The target is a YqiA/YcfP family alpha/beta fold hydrolase from Mammaliicoccus sciuri.

Target sequence: MGWGVGREERHFLKDYSEIAQQVTQALQIESQNVVYCGSSAGGFMSMYLATLHKGTTAVVNNPQCYVDRYDKVNVEKLYNKIFPNRSRDYIKKQYALRLSITSLFRKQKYVPKIYYIQNRLCETDMTRHFDPFCSFLNKYEINSSNIKFILYNNKKLGHNPISREATVNFVNQVLEDKLVIAEF

Starting minibinder sequence: MKRIELDLGDLSISVSSGDARIVIEASDGRLVFFFFPSFDDSDETEELLELAKEVLEEIRRRIR

Structure prediction before any mutation:
């Protein structure tokens, strides 16, 4: 997974963004017609790319917003690979912009259009990502007018995303600007 | 395994490395990137990045 954090000396999400922007340009597609879509770590990557590629949209389902709030065992394995010989405090301080989507919003002074689809009954997502995400936006007075939250309740799914068909249908509605009042 | 499929009317490209995958779909002036990263494997994310560079070059070649 890796969240696109890359290596200490190379940030993969910046390279992904450069490629995605060049694909957009080659196909002559305007940024308002571009969507980045994913769940979990793919959701983190999608929001990141939409922030770097101004004017585009992210559609995310149960995303992580903070890499260091994922399962501690997996995070420690990742940090040992990406940031060998660095303390956790050093990593959090020096690489915050790679590890926190809301820190990126603050640095860029920009929040892209985001459809944040979240299972309210996934308590780990809510406590580790959704609630801190919203609290950060309020604390630092970040303009979140571009974010639409779509909350659903599905105990059986837990952290698992909505179906592929539902995802594709939602993305198509977003692109057609036909999303019927999806107040959840 | 690398897989690139291009259609002139609608573009649908899938690149994968292990369980990690990126799907690129373009139609009617619209473009969607779907990210399916593999669980806890940043090497597959790096391999996908290199495959995505190859996709860009193929798109440029086809549009020429």
């Amino acid at each position: 997974m890796g969240w696109g954090v890359g290596r200490e000396e190379r940030h993969f999400l910046k390279d992904y963004s450069e490629i995605a922007q060049q694909v957009t340009q080659a196909l002559q597609i305007e940024s308002q017609n571009v969507v980045y879509c994913g769940s979990s770590a793919g959701g983190f990557m999608s929001m990141y790319l939409a922030t770097l590629h101004k004017g585009t949209t992210a559609v995310v389902n149960n995303p992580q917003c903070y890499v260091d709030r994922y399962d501690k065992v997996n995070v420690e394995k990742l940090y040992n690979k990406i940031f060998p010989n660095r303390s956790r405090d050093y990593i959090k301080k020096q690489y915050a912009l790679r590890l926190s989507i809301t820190s990126l919003f603050r640095k860029q002074k920009y929040v892209p259009k985001i459809y944040y689809i979240q299972n309210r009954l996934c308590e780990t997502d809510m406590t580790r990502h959704f609630d801190p995400f919203c609290s950060f936006l309020n604390k630092y007075e970040i303009n979140s007018s571009n974010i639409k939250f779509i909350l659903y309740n599905n105990k059986k799914l837990g952290h698992n995303p909505i179906s592929r068909e539902a995802t594709v249908n939602f993305v198509n509605q977003v692109l057609e600007d036909k999303l019927v009042i999806a107040e959840f | 395994m690398k897989r690139i499929e291009l259609d002139l009317g609608d573009l649908s490209i899938s690149v994968s490395s292990g369980d990690a995958r990126i799907v690129i779909e373009a139609s009617d002036g619209r473009l969607v990137f779907f990210f399916f990263p593999s669980f806890d494997d940043s090497d597959e994310t790096e391999e996908l990045l290199e495959l995505a560079k190859e996709v860009l070059e193929e798109i440029r070649r086809r549009i020429r």

All structures and binding changes here are computed, reflecting a prediction model's assessment of each variant's interface rather than any measurement.

Flagging A26L/L31Q/E46F/K53M: probably far looser than the running best, which is the starting design. In that design, L31 on the binder's third strand rests against target T24, I29 and V34, while E46 on its second helix forms salt bridges with target R7 and R10. Glutamine makes a greasy spot polar and phenylalanine removes a complementary charge. Either could hurt, but the model cannot place this candidate reliably, so the cause stays open.

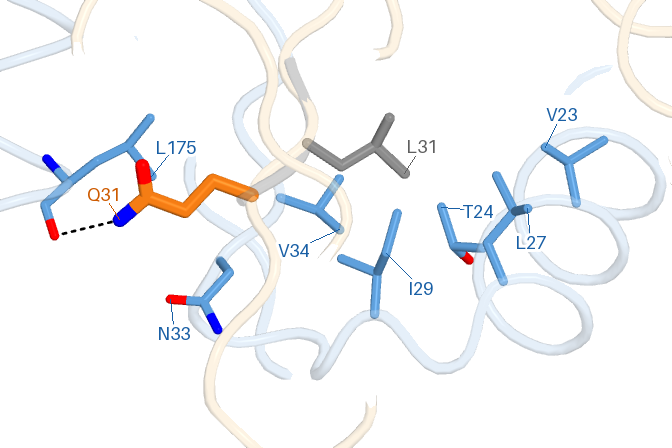
L31Q near target T24, I29 and V34, with the old side chain gray, the new one orange and target residues blue. Dashes in these pictures mark polar contacts in a single prediction; the text follows the consensus of the predictions, so the two can differ.

S38T/S42R likely makes the binder neither tighter nor looser than the running best. The backbone hydrogen bond from binder loop position 38 shifts from target M1 to G2, and position 42 only grazes the target as either serine or arginine. Neither mutation is kept.

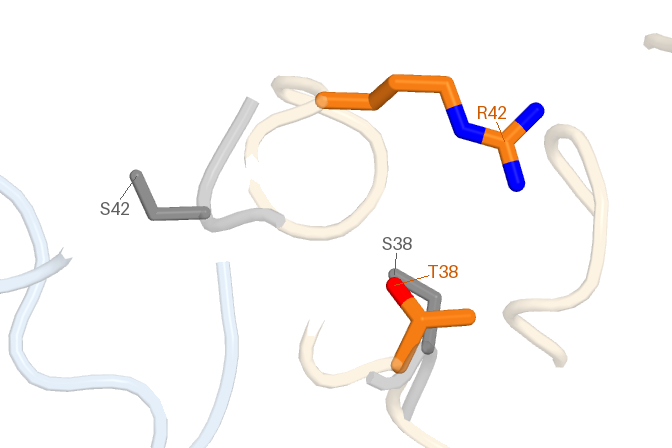
S38T and S42R, with no target residue close enough to be drawn.

Predicted affinity class for A26V/P37H/D40F/E46W: compromised. In the binder's loop, H37 keeps proline's contact with target M1 but loses A41 and G42, while F40 finds target N74. W46 lies against target R10 and F12 without the former salt bridges, and binder E50 also loses its bridge to R10. The added aromatic contact apparently cannot repay these losses.

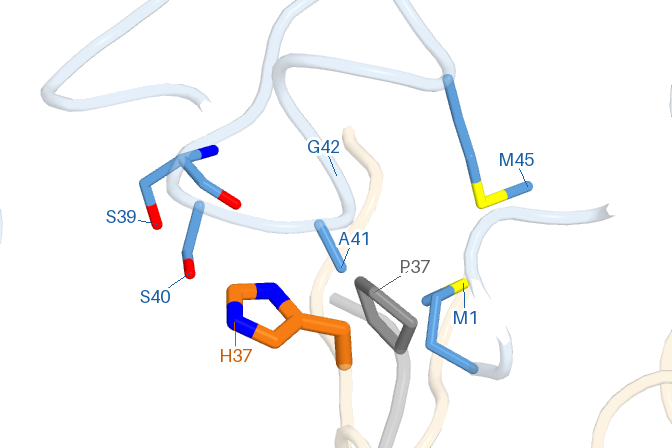
P37H near target M1, A41 and G42.

The L31G/P37L/E46D/E50R variant is predicted to be a much weaker binder than the running best. No dependable complex emerges, so only the old contacts offer clues. Glycine removes the side chain that met target I29 and V34 and makes the strand more flexible. Aspartate shortens the reach toward target R7 and R10, and R50 puts a positive charge where glutamate paired with R10.

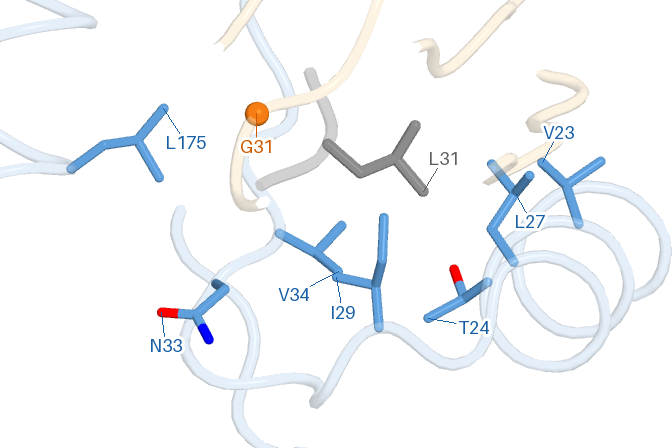
L31G near target T24, I29 and V34.

Flagging R30P/F35L/D43T/L48H: probably far looser than the running best, again with no trustworthy bound structure. The binder's third strand pairs with the target's strand through backbone hydrogen bonds, and proline at 30 may distort it. The mutations also remove the salt bridges from binder R30 to target E176 and from binder D43 to target R7 and K81, and shrink the side chain facing target Y36, M45 and L49. Their effects cannot be separated.

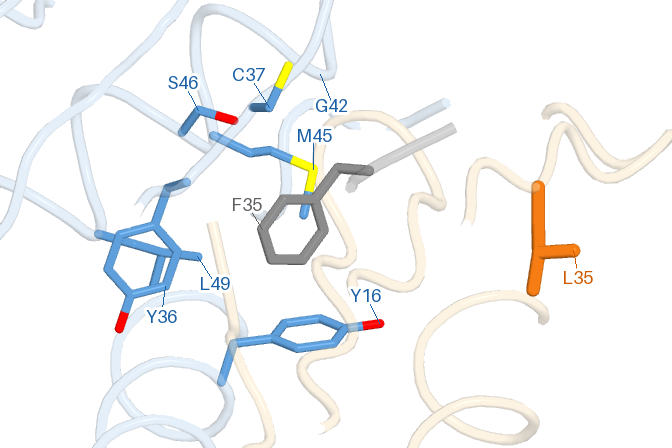
F35L near target Y36, M45 and L49.

L31I/T45E likely makes the binder tighter than the running best. I31 retains the contacts with target I29 and V34 and the backbone bonds to N33 and V35, while contact with target T24 passes to binder F33. On the helix, E45 trades threonine's contacts with target Y16 and its hydrogen bond to M1 for packing against M1 and G2, keeping F12. Beta-branched isoleucine suits a strand, which may help, though neither mutation is tested alone. Both carry forward.

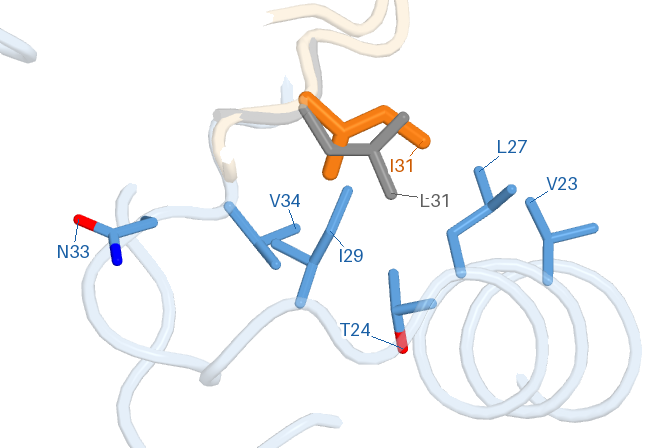
L31I near target T24, I29 and V34.

Predicted affinity class for F35I/S42V/A52F/I63L: improved. On the binder's helix, A52 reached only target I19, whereas F52 spans Y16, I19 and A20. V42 meets target R7 and F12 where serine touched M1. On the strand, I35 keeps the backbone bond to target C37 and the packing on M45 and L49, exchanging Y36 for G42. L63 still sits on target A26. Broader hydrophobic coverage plausibly explains the gain, and all four join the running best.

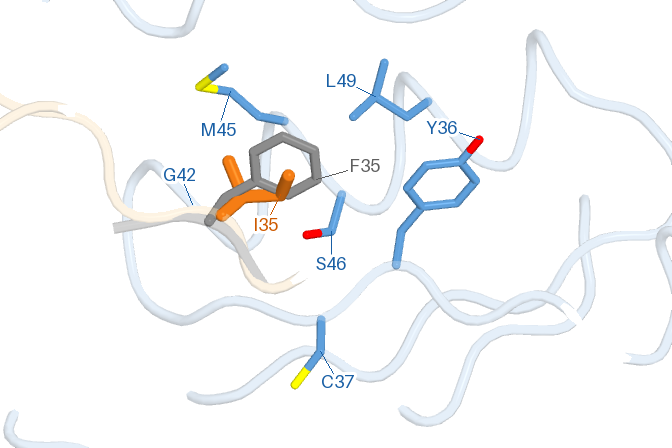
F35I near target C37, G42, M45 and L49.

The R30K/E57D variant is expected to bind no differently from the running best. Like arginine, K30 lies along target N33 and L175. It adds a hydrogen bond to the L175 backbone, while binder D40 loses one to target K81. Binder position 57 stays clear of the target with either acid. The pair is set aside.

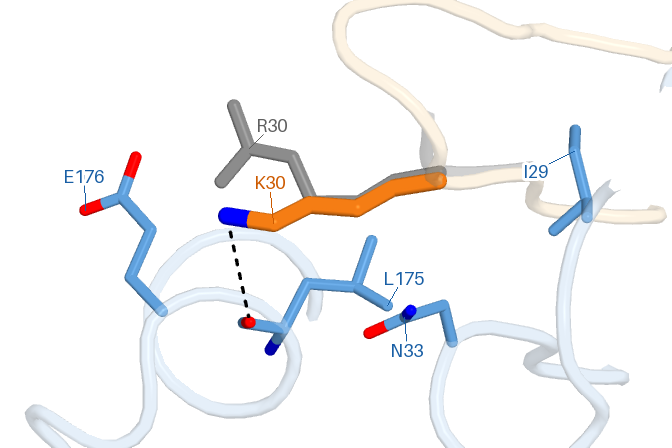
R30K near target N33, L175 and E176.

Flagging V42L/E50M: probably indistinguishable from the running best. L42 keeps target R7 and swaps F12 for K81 and I82, which looks like an even trade. Binder E50 only brushes target R10 at this stage, so methionine has little to give up. Neither is retained.

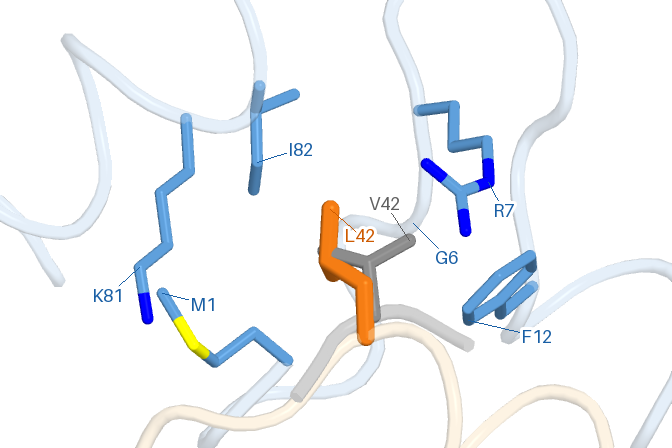
V42L near target R7, F12, K81 and I82.

G9Y/R30K/P37A/D40A likely makes the binder tighter than the running best. Y9 merely skims target L27, K30 repeats arginine's packing, and A37 has less contact than proline did. A40, however, exchanges a backbone bond to target K81 for bonds to M1 and G2. Nearby, binder D43 gains a salt bridge to target K81, E45 bonds to the G2 backbone, and V42 reaches I82. The alanines may let the loop settle more favorably, although no mutation is isolated. All four carry forward.

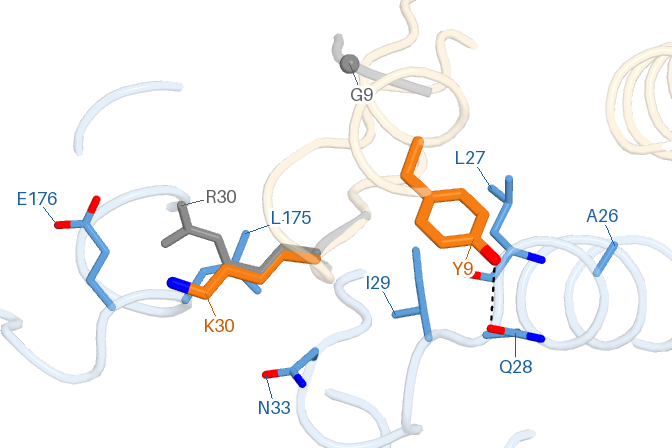
R30K and G9Y near target L27, N33 and L175.

Predicted affinity class for Y9R/I31A/F52A/K53R: compromised. A31 preserves the strand's backbone bonds but no longer reaches target V34, and A52 retreats to target I19, leaving Y16 and A20. R53 remains a positive charge near target R10, as lysine was, and R9 makes no lasting contact. Lost hydrophobic packing is the likeliest explanation.

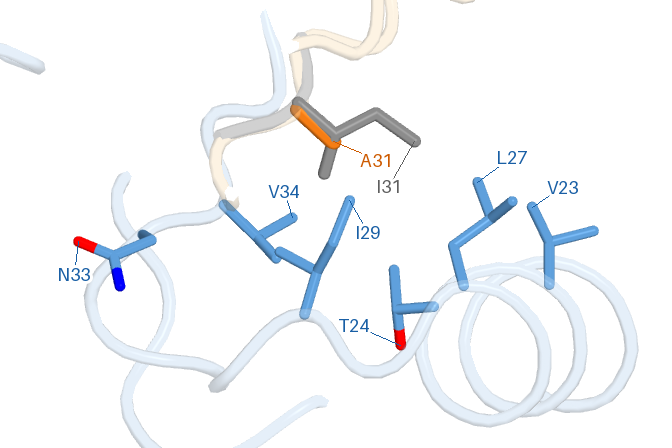
I31A near target I29, N33 and V34.

The I35A/E46N/F52Y/L63Y variant is modelled as a far weaker binder than the running best. A35 still bonds to the target C37 backbone but vacates the patch formed by G42, M45 and L49. N46 offers target R10 a hydrogen bond in place of salt bridges to both R7 and R10. Y52 keeps phenylalanine's partners and Y63 moves from target A26 to L27, so suspicion falls mainly on binder positions 35 and 46.

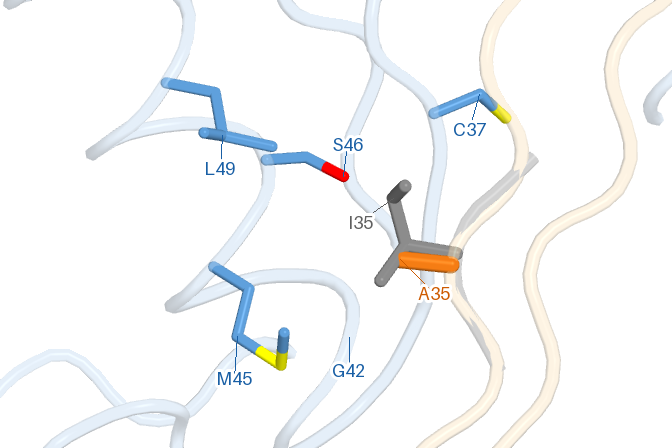
I35A near target G42, M45 and L49.

Flagging E5L/A26T/V32I/K53I: probably indistinguishable from the running best. I32 keeps target V171 and trades V35 for L175, while L5 and T26 scarcely meet the target. I53 still contacts target I19 and removes the positive charge near R10, yet no net benefit appears, perhaps because binder L11 and L49 each lose a contact. The running best stands.

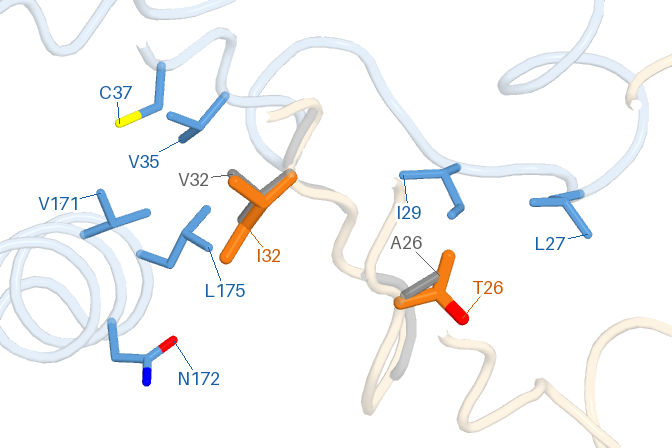
V32I and A26T near target L27, I29, V35, V171 and L175.

I22A/K30R/E45D/L63I likely makes the binder looser than the running best. A22, on the binder's second strand, loses target Y16. In the running best, E45 hydrogen bonds to the backbone of target G2, W3 and G4. The shorter D45 reaches only G4 among these, though it adds a bond to Y16. R30 and I63 keep the earlier contacts at their positions, so shortening at 22 and 45 is the more plausible cost.

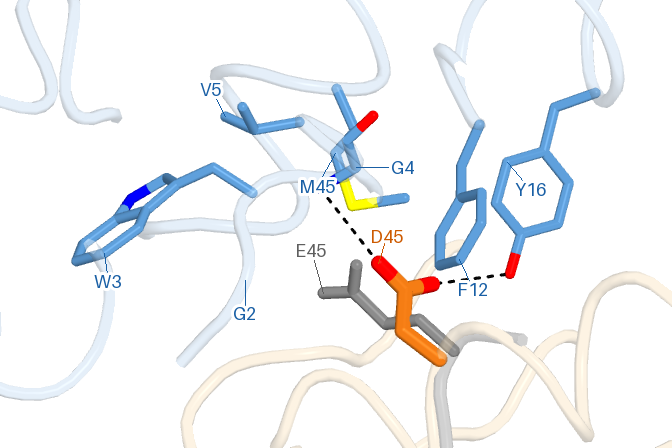
E45D near target G2, W3, G4 and Y16.

Predicted affinity class for D43N/E46M/F52R/K53H: severely compromised. N43 and M46 make no persistent contact, erasing their salt bridges to target R7, R10 and K81. R52 pairs with target E18, but abandons Y16 and A20 and brings a positive charge near R10. H53 loses target I19. The helix appears to suffer from losing charge complementarity and aromatic packing together.

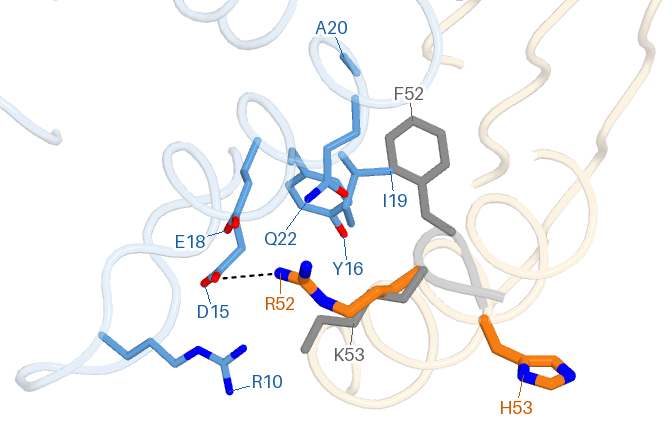
F52R and K53H near target R10, Y16, E18 and I19.

The F34Y/S38D variant is predicted to bind about as well as the running best. Y34 rests on target C37 just as phenylalanine did. D38 gains a hydrogen bond to the target A41 backbone where serine made only glancing contact, with no evident payoff. Neither is adopted.

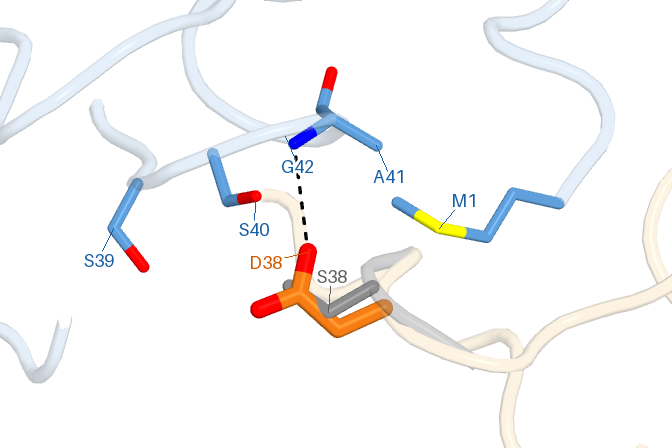
S38D near target S39, S40 and A41.

The best design overall combines G9Y/R30K/L31I/F35I/P37A/D40A/S42V/T45E/A52F/I63L. It has a confidently modelled interface and is predicted to bind far better than the start.

Final sequence: MKRIELDLYDLSISVSSGDARIVIEASDGKIVFFIFASFADVDEEEELLELFKEVLEEIRRRLR

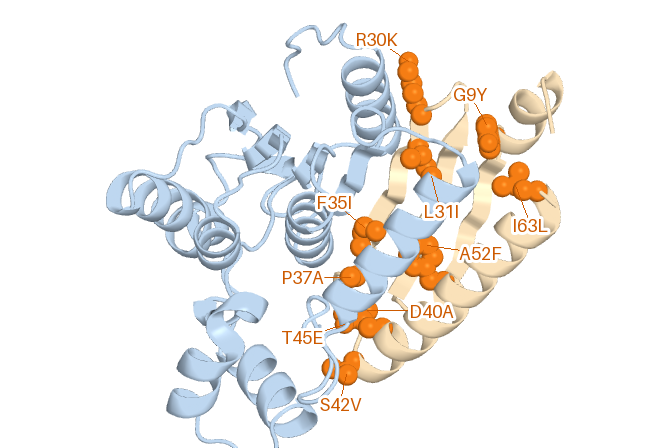
The whole final complex, with the target pale blue, the binder pale orange and side chains that differ from the start as orange spheres.

Because mutations come in groups, the preferences at individual positions remain inferences. The predictions favor a binder strand that pairs with the backbone of target N33, V35 and C37 and carries substantial hydrophobic side chains. Binder I31 covers target I29 and V34, F33 covers A20, V23 and Y36, and I35 covers M45 and L49. Backbone pairing alone seems insufficient, since candidates with alanine at 31 or 35 keep it and still fare worse.

On the binder's helix, the predictions favor phenylalanine at 52 against target Y16, I19 and A20, flanked by aliphatic L49, L56 and I59. The helix's early turns suit acids: D43 and E46 for target R7, R10 and K81, and E45 for the backbone of G2 to G4. Every candidate that replaces E46 is predicted to bind less well. Alanines at loop positions 37 and 40 accompany a gain, whereas binder positions 38 and 57 look tolerant of the changes tried. The changes to avoid are truncating the hydrophobic anchors, making them polar, breaking the strand with glycine or proline, and neutralizing the acids at 43 and 46.